A binder to this site had to cover a largely hydrophobic stretch of helices and loops while accommodating the charged side chains around it. The target was the uncharacterized 9.1 kDa protein in the BM1 immunity protein 3' region of Carnobacterium maltaromaticum, and the binder was an 83-residue miniprotein that met it with two helices.

Target sequence: MATITDLLNDLKIDLGNESLQNVLENYLEELEQANAAVPIILGRMNIDISTAIRKDGVTLSEIQSKKLKELISISYIKYGY

Starting binder: SALDKAISKLWVELFVKMNKDMAPIYNKIIAGMRAKVAKLDKGDKKGRKKHADEAAAQIKKAGRKLMKKYDKIFEAKAAKLRQ

Backbone model:
């Protein structure tokens, strides 16, 4: 099973949008340093990703959409997200 | 395929709508946590962790509820795309 960090790296690599890439890079750093409250970090990440898609007009490929869906599913299953 | 692209587009649209719904709930939970933490002594690490864990549990619960709602919407709309 892929870790959240692995999925974030895959999604970051496959994206063609700098705004979304910067969001994911910031959350990767925060998750690596987190001692607790991972659902707080992931909740904010999901909202920020959603905002970047809506405001920046990011169009995800089918592959990118599947990776995002997998990330969200792992958040809900593993951390209550 | 054109169908697969439409399903993926639908899912992303619903993800955006779900998190638009989640944002005010998330912000209210975080504001409540911050208010409780503000009453603690700055060295009270146990108290800060307690309130963070409470907020995390509330976020988990709200997120699961919204995920169930939007999974039902997705299934209904995806079924129509496959007709």

Every structure, gain, loss and tie described here was computed rather than measured. Each variant was built on the current lead, the best binder so far, and compared with it.

## Variant 1: F15V

Binder Phe15 lay against target Asn46, Ile49, Ser50, Leu68 and Ile72. F15V was predicted to be affinity-neutral. Valine kept only Ile72, so a smaller hydrophobic group apparently sufficed, though the contacts did not show why. The starting design remained the lead.

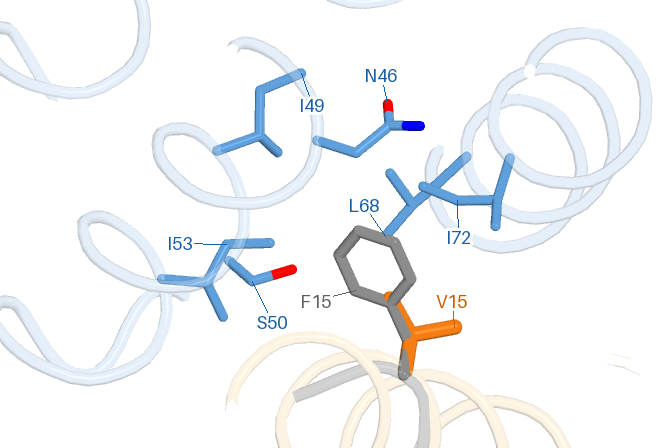
F15V, with the old side chain gray, the new one orange, and target residues including Ile49, Leu68 and Ile72 blue. Dashes in these pictures mark polar contacts in a single prediction; the text follows the consensus of the predictions, so the two can differ.

## Variant 2: M18F, K60M

Binder Met18 had no steady partner, while Lys60 touched target Pro39 and hydrogen-bonded to the Tyr79 backbone. With both mutations, predicted binding was enhanced, and this became the current lead. Phe18 reached target Ile72 and Tyr76, and Met60 met Pro39, Ser75, Tyr76, Tyr79 and Tyr81. Together they probably buried more nonpolar surface around Tyr76.

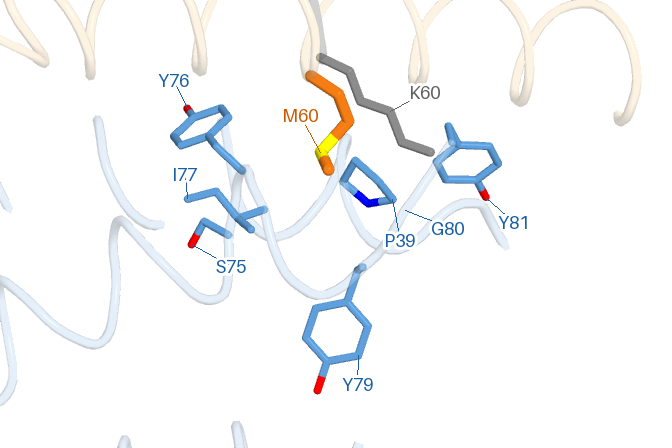
K60M with target Pro39, Tyr76, Tyr79 and neighbours.

## Variant 3: F18Q, M67L

Binder Phe18 and Met67 both covered target Ile72 and Tyr76. The modelled variant probably bound less well than the lead. Gln18 only grazed Ile72, while Leu67 met target Ser73 and Tyr76. A polar amide may have been a poor substitute for the ring.

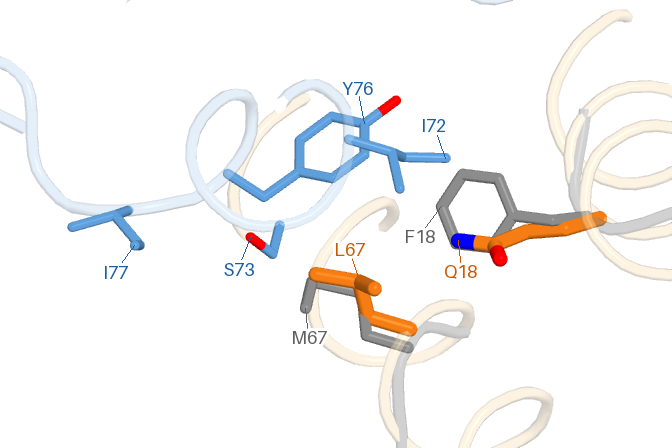
M67L and F18Q with target Ile72, Ser73, Tyr76 and Ile77.

## Variant 4: W11F, V16I, M67L

Binder Trp11 touched target Lys69 and Ile72, Val16 touched Ile53 and Arg54, and Met67 touched Ile72, Tyr76 and Ile77. The mutations appeared severely detrimental to predicted binding. The binder could not be placed reliably, so no contacts explained the loss.

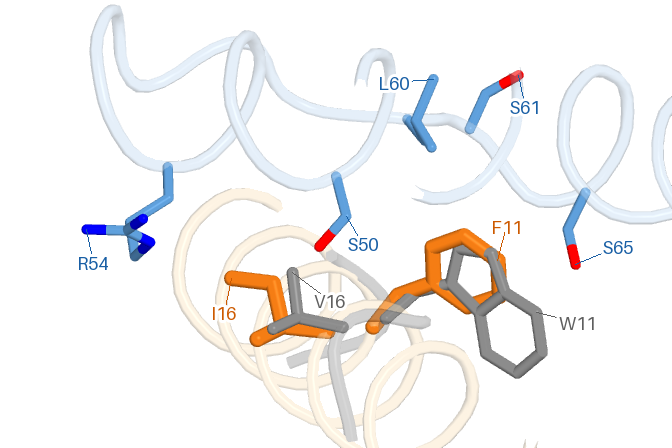
W11F and V16I near target Arg54, Leu60 and Ser65, with the old binder laid onto the new pose.

## Variant 5: I30V, I59L

Binder Ile30 and Ile59 converged on target Ile40 from different helices. The computed outcome was a large loss. No dependable pose emerged, but since both replacements were hydrophobic, side-chain shape may have mattered.

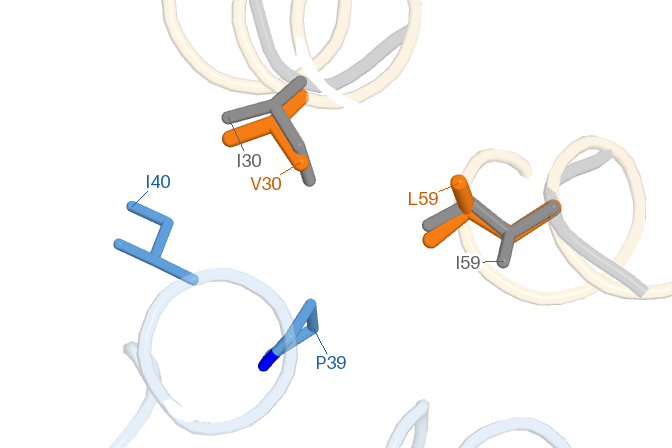
I30V and I59L near target Pro39 and Ile40, with the old binder superimposed on the new pose.

## Variant 6: M67N

Binder Met67 rested on target Ile72, Tyr76 and Ile77. No effect on affinity was predicted for M67N, and the lead stood. Asparagine still reached both isoleucines, suggesting that a long nonpolar chain was dispensable here.

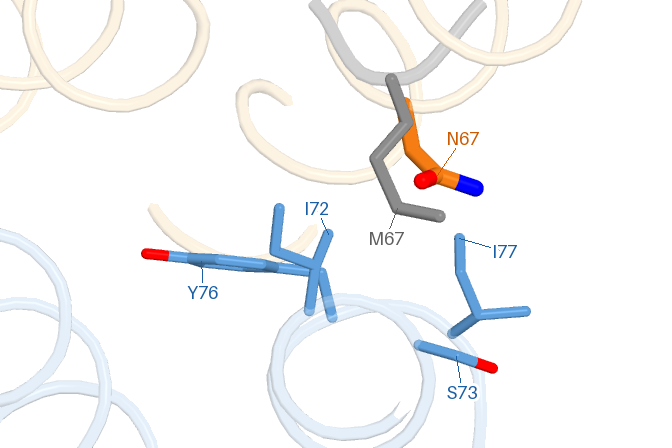
M67N with target Ile72, Ser73, Tyr76 and Ile77.

## Variant 7: V12I, F15S, M22I

On the binder's first helix, Val12 touched target Leu60, Phe15 the patch around Ile49, and Met22 Tyr76. With these mutations, predicted binding was greatly diminished. Both new isoleucines added contacts, but Ser15 merely brushed target Ser50 and Ile72. A hydroxyl may have suited this patch less than valine had, although it was not tested alone.

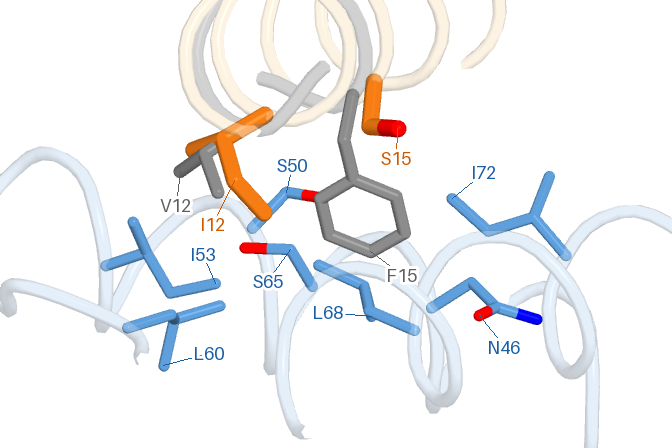
F15S and V12I with target Ser50, Leu60, Leu68, Ile72 and neighbours.

## Variant 8: I7L, F18M, D53N

Binder Ile7 had no steady partner, Phe18 covered target Ile72 and Tyr76, and Asp53 touched Tyr81. This variant was predicted to bind less well than the lead. Leu7 stayed unengaged, Met18 kept only Ile72, and Asn53 skimmed target Ala37. Reduced coverage of the two tyrosines plausibly contributed.

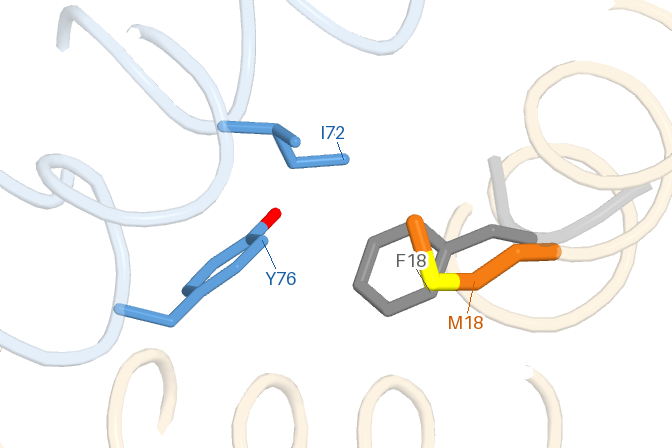
F18M with target Ile72 and Tyr76.

## Variant 9: M67N, F74Y

Binder Met67 sat on the target's Tyr76 patch, while Phe74 grazed Lys69. The pair appeared detrimental to computed binding. Asn67 now hydrogen-bonded to the backbone of target Lys78 and Tyr79, and Tyr74 met Tyr79 and Gly80. Because M67N alone was neutral, F74Y was implicated, perhaps through a shifted pose.

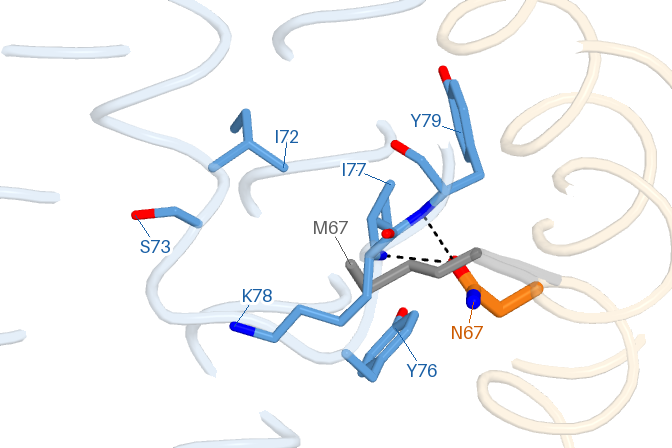
M67N with target Ile72, Tyr76, Lys78, Tyr79 and neighbours.

## Variant 10: D4N, D53T

Binder Asp4 lay near the like-charged target Glu62, and Asp53 touched Tyr81. The predicted outcome was a loss. Asn4 scarcely reached Glu62, and Thr53 had no steady partner. Lost packing around Tyr81 may have outweighed any relief from repulsion.

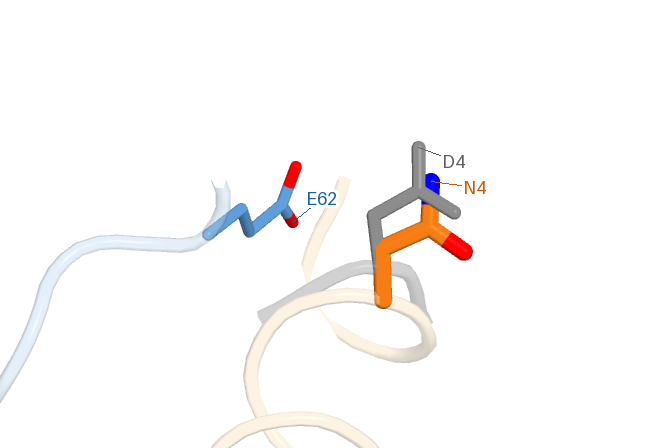
D4N with target Glu62.

## Variant 11: M33I

Binder Met33, on the first helix, touched target Ile40. The predicted effect on affinity was strongly detrimental. There was no trustworthy pose to inspect, but a β-branched side chain might not have fitted where flexible methionine did.

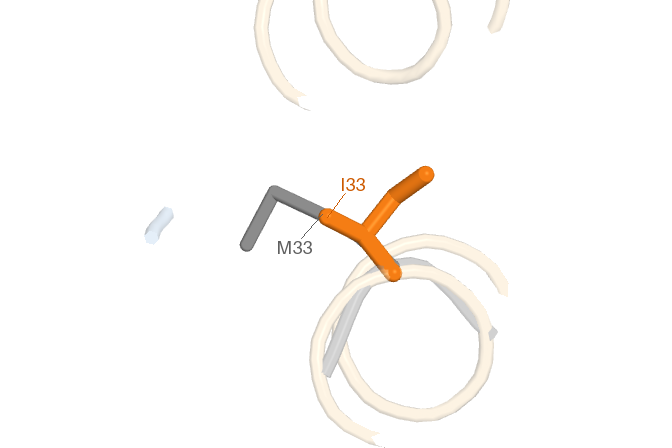
M33I, with the old binder laid onto the new pose.

## Variant 12: M22F, R64M

Binder Met22 leaned on target Tyr76, and Arg64 hydrogen-bonded to that residue's backbone. The variant was modelled as affinity-reducing. Phe22 only brushed target Ile47, while Met64 moved to Tyr81. Both had left Tyr76, a likely cost.

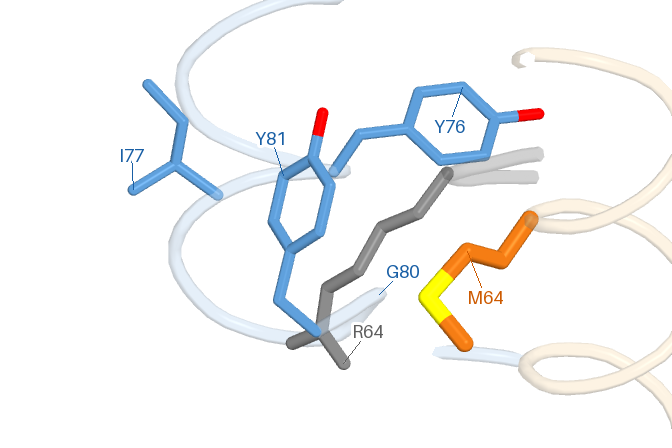
R64M with target Tyr76, Ile77, Gly80 and Tyr81.

## Variant 13: F18S, M22I

Binder Phe18 and Met22 shared target Tyr76, with Phe18 also covering Ile72. With these mutations, computed binding fell sharply. Neither replacement held a steady contact, and binder Tyr26 lost its hold on target Ile40. Uncovering one patch may have unsettled another.

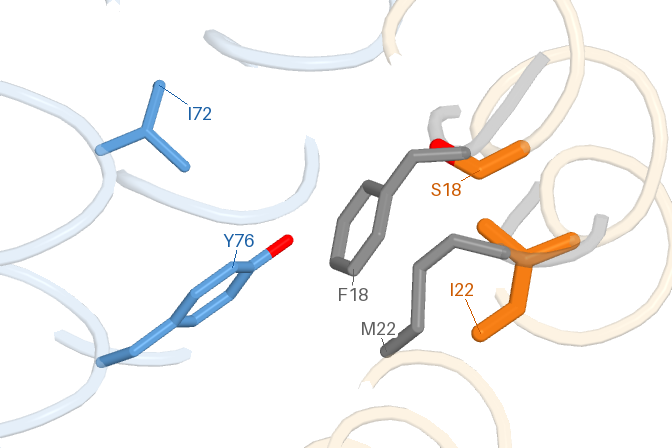
F18S and M22I with target Ile72 and Tyr76.

## Variant 14: D4E, D53N, M67L

Binder Asp4, Asp53 and Met67 faced target Glu62, Tyr81 and the Tyr76 patch, respectively. The variant was expected to bind more weakly than the lead. Glu4 preserved the charge conflict, Asn53 made only glancing contacts, and Leu67 missed Tyr76. Packing had apparently thinned without electrostatic compensation.

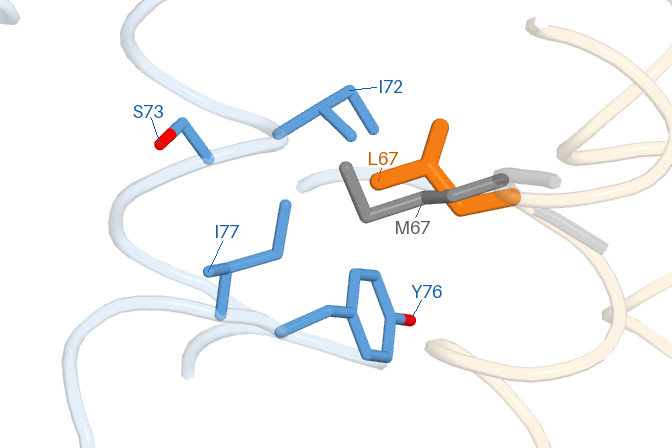
M67L with target Ile72, Ser73, Tyr76 and Ile77.

## Variant 15: W11I, K20E, M67N

Binder Trp11 touched target Lys69 and Ile72, Lys20 had no steady partner, and Met67 covered the Tyr76 patch. The predicted outcome was an improvement, and all three mutations entered the current lead. Ile11 met target Ser65 and Lys69, Glu20 lightly touched Arg54, and Asn67 kept Ile77. Binder Asp71 also formed a salt bridge with target Lys69. Better charge pairing may have helped, but no single mutation could be credited.

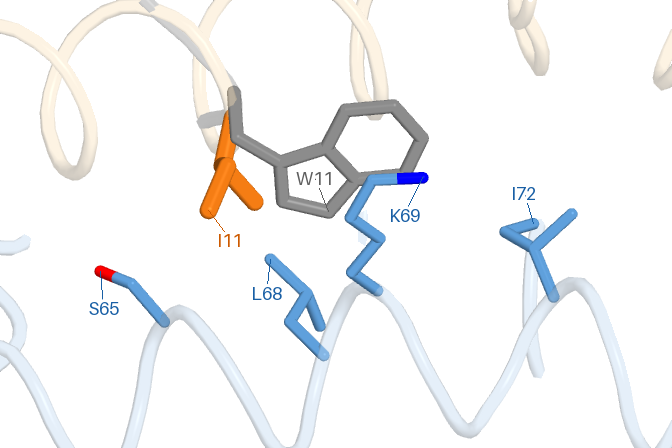
W11I with target Ser65, Leu68, Lys69 and Ile72.

## Variant 16: V12W, I30Y, M60L

Binder Val12 touched target Leu60, Ile30 touched Ile40, and Met60 touched Pro39 and Tyr76. The mutations appeared detrimental to modelled binding. Those contacts all survived and others formed, but binder Ile11 and Phe74 left target Lys69. The bulky new rings may have displaced neighbouring packing.

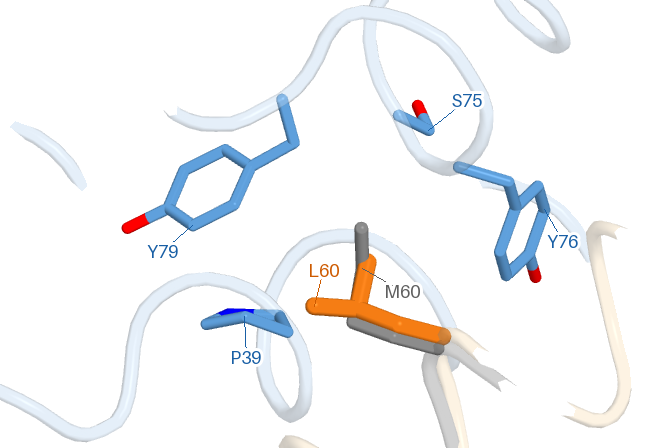
M60L with target Pro39, Ser75, Tyr76 and Tyr79.

## Variant 17: D4A

Binder Asp4 still lay against the acidic target Glu62. The predicted effect on affinity was beneficial, and D4A joined the current lead. Alanine kept the contact without the charge, probably relieving repulsion, although the salt bridge to target Lys69 disappeared.

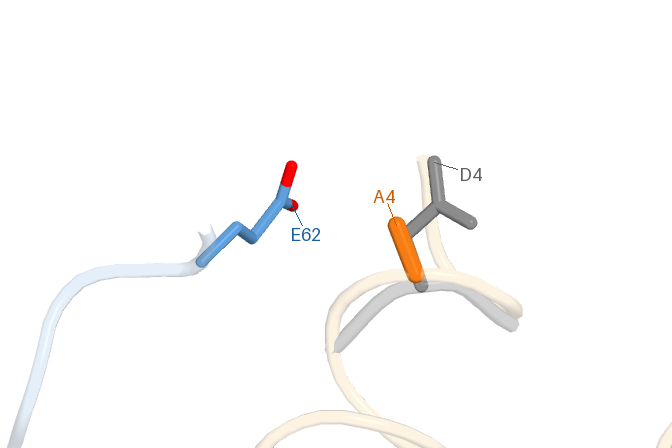
D4A with target Glu62.

## Variant 18: A56Y, I59F, M60F

On the binder's second helix, Ala56, Ile59 and Met60 surrounded target Pro39, the latter two also touching Tyr76. The variant was computed to be affinity-reducing. Tyr56 hydrogen-bonded to the target Ala37 backbone, but Phe59 kept only Ile40, and Phe60 lost Ile77 and Lys78. Three rings may have crowded this surface.

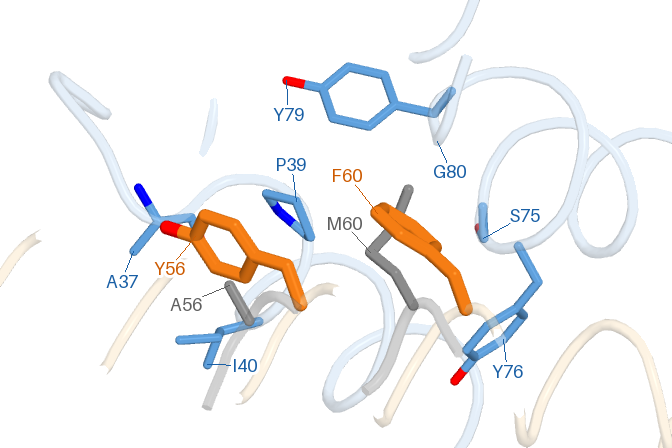
M60F and A56Y with target Ala37, Pro39, Ile40, Tyr76 and neighbours.

## Variant 19: A4Y

Binder Ala4 touched target Glu62. With A4Y, predicted binding was unaffected, so alanine stayed. Tyrosine made the same contact, suggesting that size mattered less here than the absence of negative charge.

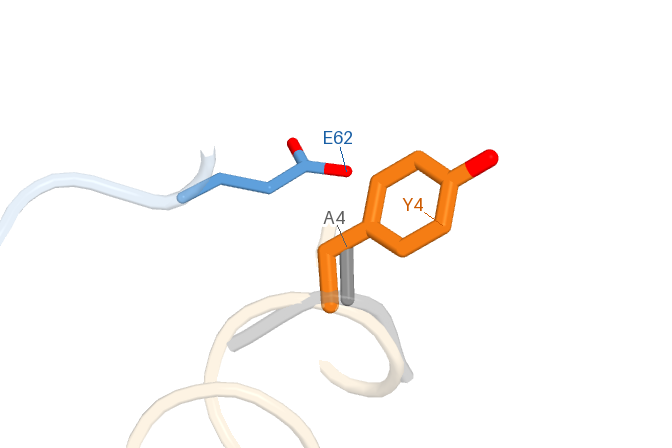
A4Y with target Glu62.

## The final design

Variant 17 was the best overall, with predicted binding far better than the start. It carried D4A, W11I, M18F, K20E, K60M and M67N.

Final binder: SALAKAISKLIVELFVKFNEDMAPIYNKIIAGMRAKVAKLDKGDKKGRKKHADEAAAQIMKAGRKLNKKYDKIFEAKAAKLRQ

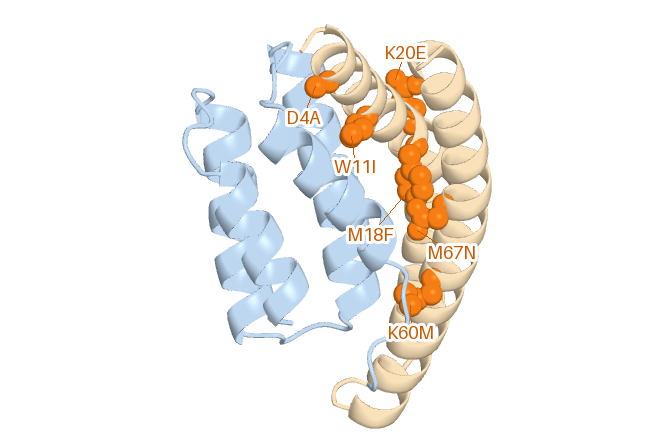
The final complex, with the target pale blue, the binder pale orange, and side chains that differ from the start as orange spheres.

## What this target wanted

The predictions favored well-fitted hydrophobic cover over three patches. Around target Ile72 and Tyr76, that meant an aromatic ring at binder position 18 and methionines at 22 and 60, with Arg64 alongside and asparagine tolerated at 67. Around target Pro39 and Ile40, it meant retaining binder Tyr26, Ile30, Met33, Ile59 and the small Ala56, although only Met33 was tested alone. The patch around target Ile49 and Leu68 was covered by binder Phe15, where valine was also tolerated.

At the edges, the predictions favored an uncharged binder residue 4 beside target Glu62, and possibly an acidic residue 20 near target Arg54. They disfavored isoleucine at binder position 33, and combinations that put polar side chains at 15 or 18 or crowded several rings around target Pro39.